# Designing a minibinder against 3-demethylubiquinone-9 3-methyltransferase

The target was 3-demethylubiquinone-9 3-methyltransferase from Coriobacteriia, or possibly one domain of it.

Target sequence: MRDNEHSQYQTVLPGDTGAPEYGELQHLVDGLFEDDPKRLVSKIDVLVRADIEGICGDLREVVDLLPGGRYTRRRLCDQMNSIITAHGWGYSYGTVY

Starting binder sequence: SKVTLDDIIRYIQRATDLVFKYIDKIKREAKSPSAARRGIRELGIIIPRLMRALARLIREYLQ

Modelled complex:
Amino acid sequence: MRDNEHSQYQTVLPGDTGAPEYGELQHLVDGLFEDDPKRLVSKIDVLVRADIEGICGDLREVVDLLPGGRYTRRRLCDQMNSIITAHGWGYSYGTVY
Amino acid sequence: SKVTLDDIIRYIQRATDLVFKYIDKIKREAKSPSAARRGIRELGIIIPRLMRALARLIREYLQ
Repeated sequence: MRDNEHSQYQTVLPGDTGAPEYGELQHLVDGLFEDDPKRLVSKIDVLVRADIEGICGDLREVVDLLPGGRYTRRRLCDQMNSIITAHGWGYSYGTVY
Repeated sequence: SKVTLDDIIRYIQRATDLVFKYIDKIKREAKSPSAARRGIRELGIIIPRLMRALARLIREYLQ
């Protein structure tokens, strides 16, 4: 009964169940758009920020797999979440908004 | 998958912009010698990360 309380929570509950790196992608996304919420970012912009923040391992793979192009916040989050879901990483690392 | 010359140039430009933003942040927030030392230590971590990443891009370009 406690295994599935809510369909939106089936992947990961925040806090006790994720990997130590849980939330690092959200921090990356927040930093990219902090000064200008409506900016467009390229894959290079994401890579530079990821390098500065020390993003590595599975989360680095998410960034590496981003297609080239220009992204709004919404499109960047959608693409990252697609990659996370395709690898089954929602439980470990969460998704981004 | 193929790194271009433009990718390398853009990486350098964006990395430089962010390093200067970090420096500006340190200058604004360093209220004490210990806060200033922590900020400079953070740069000492960040800059080698950027240099290693740039070296990887260069290797991929030359591959």

All structures and outcomes were computed rather than measured, with each effect judged by comparing predicted interfaces.

## Helix 2 beside target Ile52 and Gly54

The starting binder served as the template, and the first variant carried threonine in place of Arg49. This helix 2 arginine hydrogen-bonded to the backbone of target Ile52 and rested against target Gly54. The replacement was expected to hurt. No reliable binding arrangement emerged, perhaps because threonine was too short to reach that backbone.

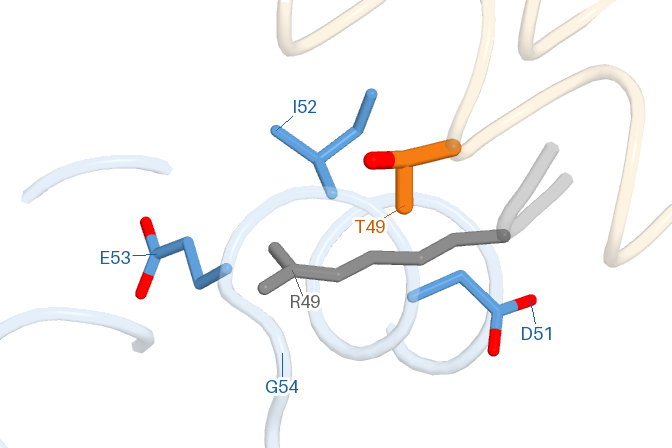
Threonine (orange) in place of binder Arg49 (gray), with target Asp51, Ile52, Glu53 and Gly54 in blue. These views use one predicted model apiece and draw its polar contacts as dashes; the text follows the consensus of the predictions, so the two can differ.

Tyrosine in place of Arg49 exchanged the same hydrogen-bonding side chain for an aromatic one. The modelled interface deteriorated sharply, and the binder's placement was uncertain. Tyrosine can donate a hydrogen bond, but its rigid ring probably could not follow the arginine's path.

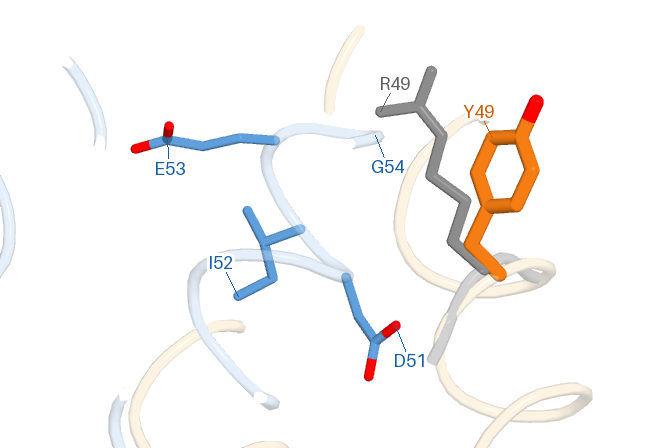
Tyrosine in place of binder Arg49, overlaid on the template's pose beside target Asp51 to Gly54.

Glutamate in place of Arg49 reversed the charge facing target Ile52 and Gly54. This was predicted to be very damaging. Its contacts could not be trusted, but a carboxylate cannot donate a hydrogen bond to a backbone carbonyl, and target Asp51 and Glu53 may have repelled it.

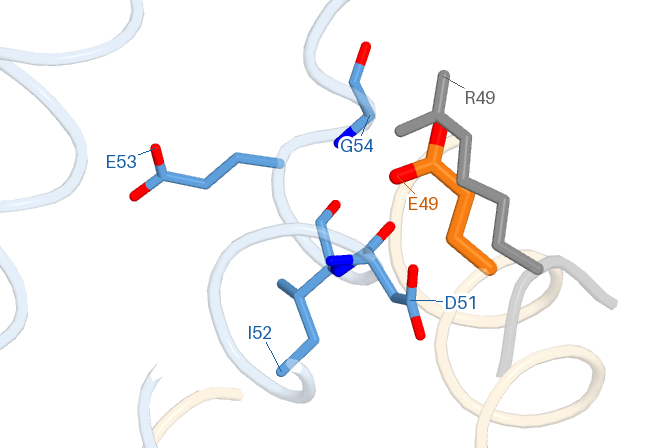
Glutamate in place of binder Arg49, near target Asp51, Ile52, Glu53 and Gly54.

Glycine in place of Arg49 removed altogether the side chain that reached target Ile52. The modelled interface deteriorated, though less than with tyrosine or glutamate. The binder had no well-defined position, plausibly for want of the backbone hydrogen bond.

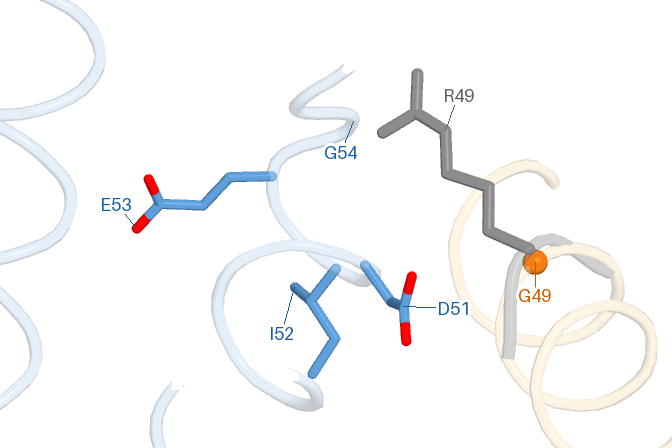
Glycine in place of binder Arg49, superimposed on the template's pose with target Asp51 to Gly54.

## Both helices along target Ile44 to Gly54

On helix 1, the next variant had phenylalanine in place of Tyr11, which lay against target Ile44 and Val48 and hydrogen-bonded to target Asp51. The replacement was predicted to be damaging. Although the new contacts were unresolved, only a hydroxyl had been removed, suggesting that the bond to Asp51 mattered.

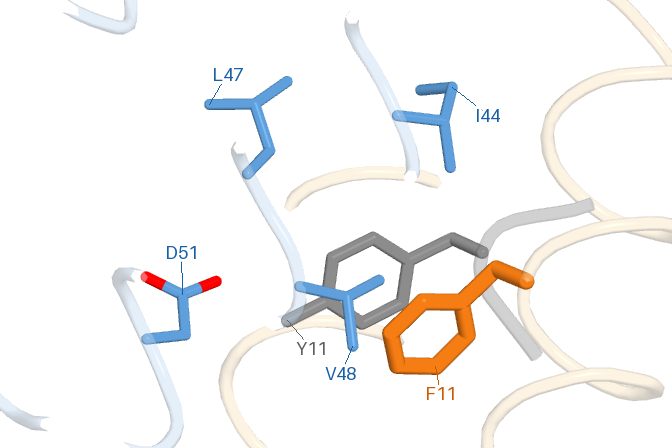
Phenylalanine in place of binder Tyr11, with target Ile44, Leu47, Val48 and Asp51.

Tryptophan in place of Arg49 put the largest side chain where helix 2 met target Ile52 and Gly54. It was expected to hurt badly, and it gave no dependable model of the complex. As with tyrosine, a stiff ring seemed a poor substitute for a slender, flexible donor.

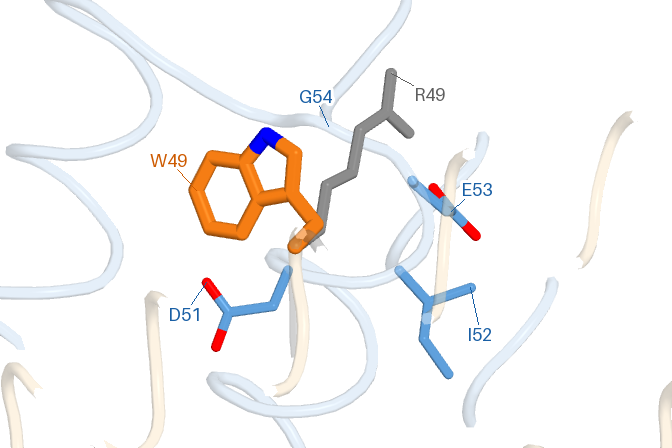
Tryptophan in place of binder Arg49, laid over the template's pose next to target Asp51 to Gly54.

Arginine in place of Leu50 altered a helix 2 residue that leaned on target Ile52. Here the modelled interface deteriorated greatly. The binding geometry was left in doubt, but a likely cause was the cost of taking a charge out of water and into a hydrophobic contact.

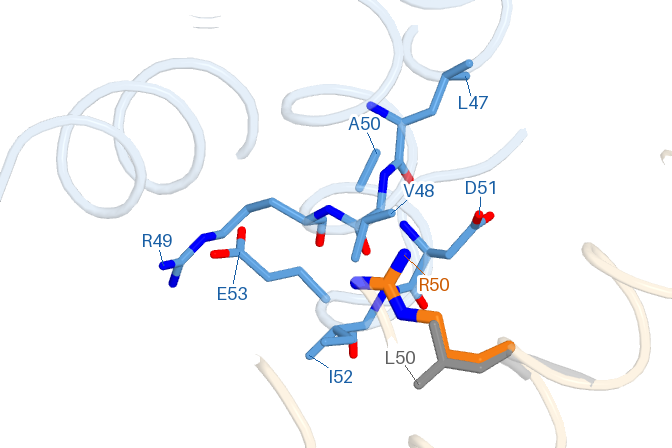
Arginine in place of binder Leu50, overlaid on the template's pose along target Leu47 to Glu53.

With arginine in place of Tyr11, a positive side chain took over from the one touching target Ile44, Val48 and Asp51. The change was expected to hurt. No convincing arrangement was found; any attraction to Asp51 apparently did not repay the loss of a ring covering two hydrophobic residues.

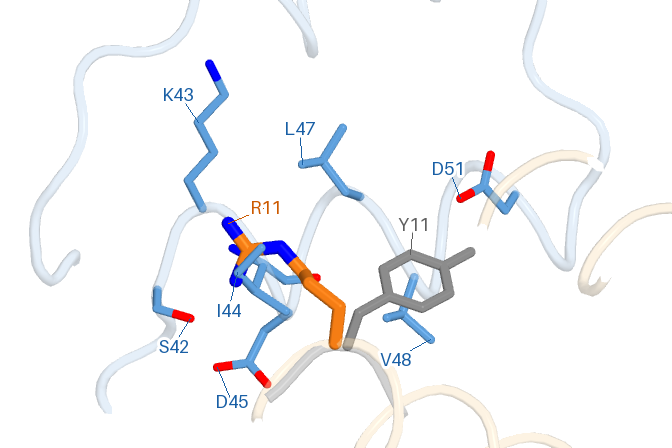
Arginine in place of binder Tyr11, set on the template's pose among target residues including Ile44, Asp45, Val48 and Asp51.

Methionine in place of Ala15 lengthened a helix 1 residue that only grazed target Val48. This was predicted to be damaging, and the binder could not be placed with confidence. There may have been too little room for the longer side chain.

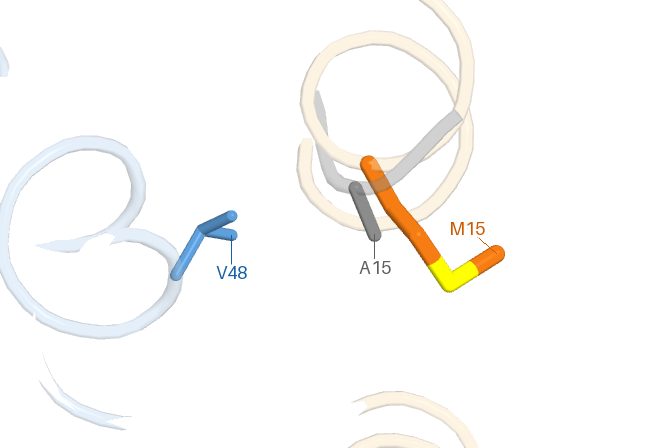
Methionine in place of binder Ala15, opposite target Val48.

## Helix 1 from target Ser42 to Ile52

Glutamate in place of Arg10 reversed the charge of a binder residue lying against target Ile44. The modelled interface improved greatly, and this variant became the template. Glu10 kept the Ile44 contact and added a hydrogen bond to Ser42 in a target loop, which probably explained the gain. There were apparent costs: Glu10 sat near the negative target Asp45, binder Lys21 came near the positive target Arg49, and binder Leu18 lost contact with target Val48.

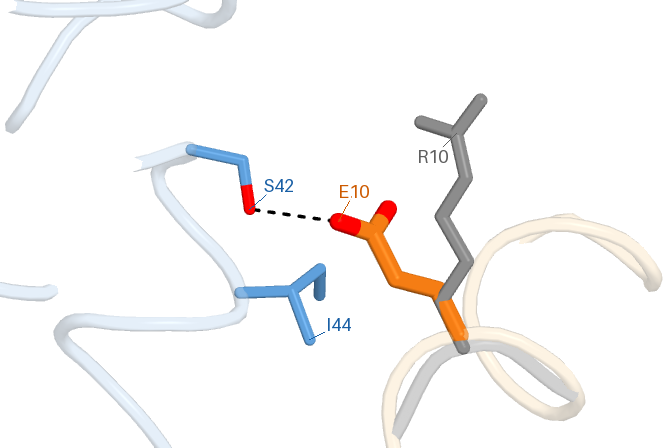
Glutamate in place of binder Arg10, with target Ser42 and Ile44.

Two turns along the helix came phenylalanine in place of Leu18, which now touched target Arg49 and Ile52. The replacement was predicted to be advantageous and joined Glu10 in the template. Phe18 touched only Ile52, while binder Asp7 gained a contact with target Ile44. Binder Lys21 was no longer close to target Arg49, and binder Tyr22 lost a contact with Ile52. The broad ring may have covered Ile52 better, although reduced charge repulsion could also have contributed.

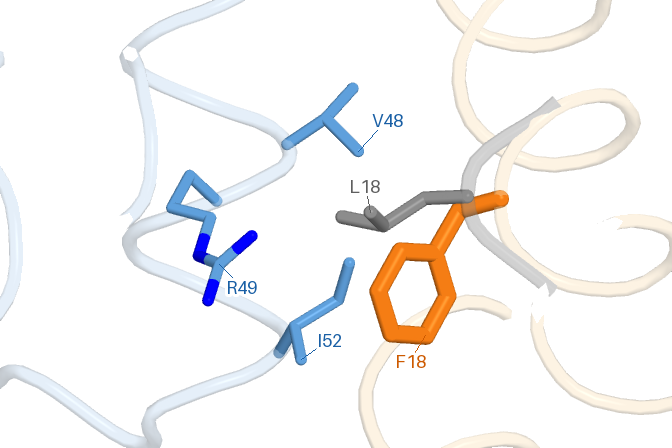
Phenylalanine in place of binder Leu18, with target Val48, Arg49 and Ile52.

Tryptophan in place of Glu10 changed the residue that bonded to target Ser42, touched Ile44 and lay near Asp45. This was expected to hurt, so Glu10 stayed. Trp10 still met Ile44 and formed a hydrogen bond to Asp45, but none to Ser42. Arginine had lacked that bond too, suggesting that Ser42 was the more valuable partner.

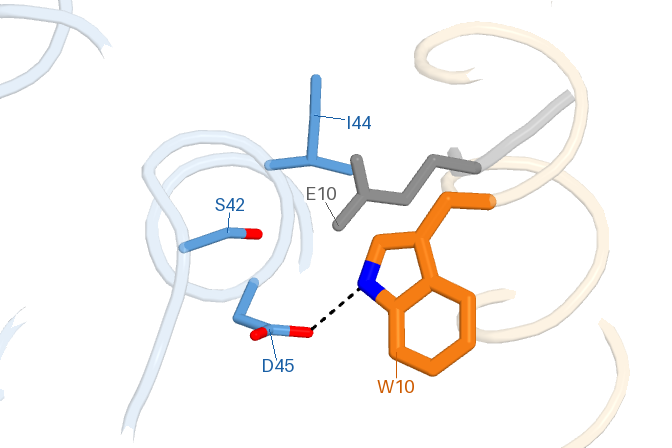
Tryptophan in place of binder Glu10, with target Ser42, Ile44 and Asp45.

## The binder's arginines at positions 49 and 14

Leucine in place of Arg49 put a purely hydrocarbon side chain where the template touched target Asp51 and Gly54 and bonded to the Ile52 backbone. The effect was predicted to be severely damaging, with no clear binding mode. Leucine cannot form that hydrogen bond. Across this position, losing arginine's bond seemed always costly, and more so with a sizeable substitute than with glycine or threonine.

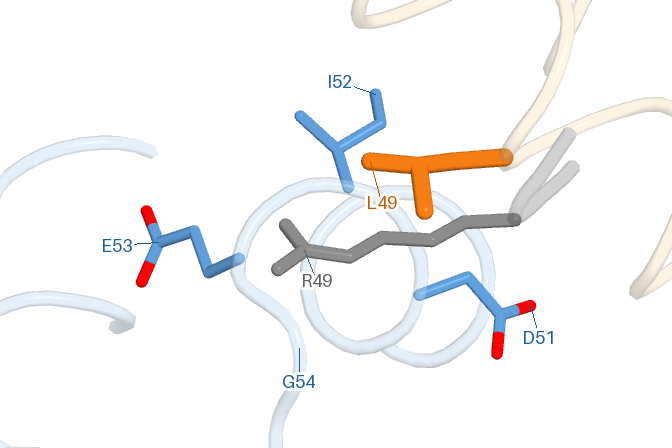
Leucine in place of binder Arg49, beside target Asp51 to Gly54.

Another variant had tryptophan in place of Arg14, which lay across target Asp45 and Val48 from helix 1. The modelled interface deteriorated markedly. New contacts could not be assigned reliably, but the ring may have been too bulky, and a positive charge beside Asp45 was gone.

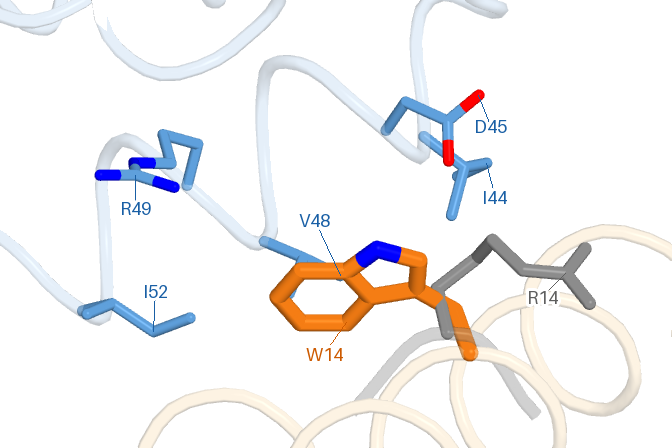
Tryptophan in place of binder Arg14, superimposed on the template's pose with target Ile44, Asp45, Val48, Arg49 and Ile52.

## Helix 2 opposite target Asp51

Glutamine in place of Ala53 enlarged a binder residue whose methyl group sat against target Asp51. It was expected to hurt considerably. Yet Gln53 retained that contact and hydrogen-bonded to target Arg60, while binder Arg14 gained a salt bridge with target Asp45. Binder Leu50, however, parted from target Ile52. The longer side chain may have propped helix 2 away, sacrificing hydrophobic packing worth more than the added polar bonds.

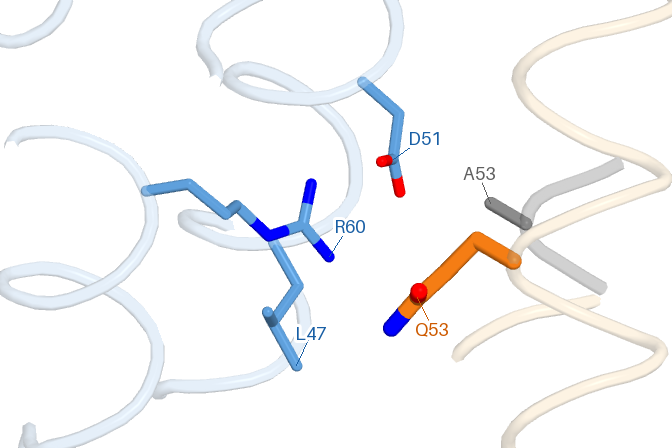
Glutamine in place of binder Ala53, with target Leu47, Asp51 and Arg60.

Glycine in place of Ala53 deleted the methyl group touching target Asp51. This replacement was expected to help and was carried forward. Gly53 hardly met Asp51, so the contacts alone did not explain the gain. Taken with the glutamine result, it suggested that less bulk here let the helix settle more comfortably.

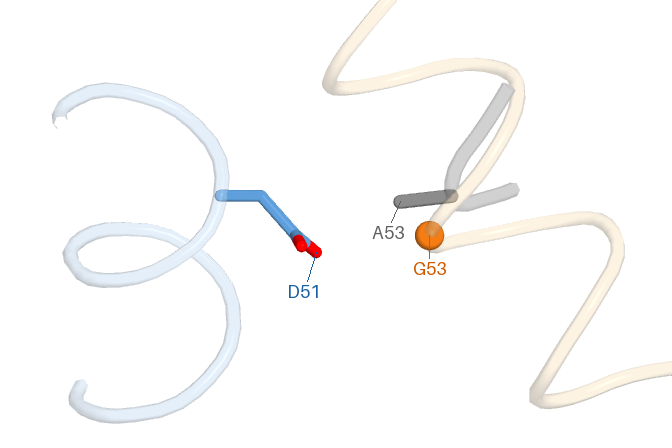
Glycine in place of binder Ala53, opposite target Asp51.

## The whole interface

The best design combined glutamate in place of Arg10, phenylalanine in place of Leu18 and glycine in place of Ala53. Its interface was modelled with confidence and was predicted to be far better than that of the starting binder.

Final sequence: SKVTLDDIIEYIQRATDFVFKYIDKIKREAKSPSAARRGIRELGIIIPRLMRGLARLIREYLQ

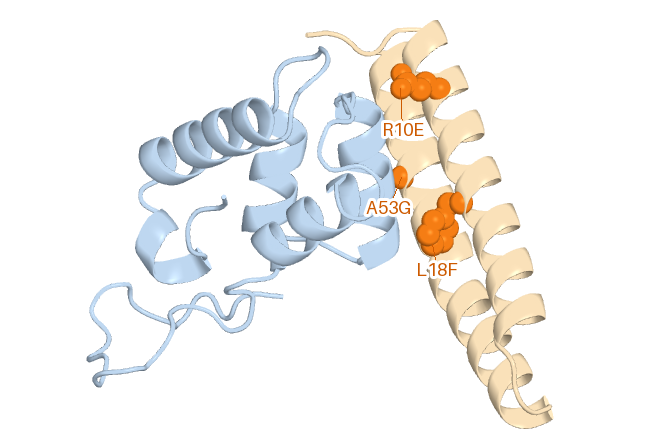
The final complex, with the target in pale blue, the binder in pale orange and the side chains that differ from the start as orange spheres.

The predictions favored a binder that covered target Ile44, Val48 and Ile52 and made hydrogen bonds around them. On helix 1, this meant glutamate at position 10 to reach target Ser42, and tyrosine at 11, with its ring on Ile44 and Val48 and its hydroxyl on target Asp51. Arginine suited position 14 beside Val48, and phenylalanine suited 18 over Ile52. On helix 2, the hydrophobic Ile46 and Leu50 also met target Ile52, and arginine at 49, bonded to that residue's backbone, was preferred to every alternative tried. Position 53 favored minimal bulk. Binder Arg56 formed a salt bridge with target Asp64 while lying near target Arg60, but its contribution was untested.

The predictions argued against giving up binder Arg49 or the Tyr11 hydroxyl, placing a positive charge at position 50, putting tryptophan at 10 or 14, and lengthening the side chain at 15 or 53.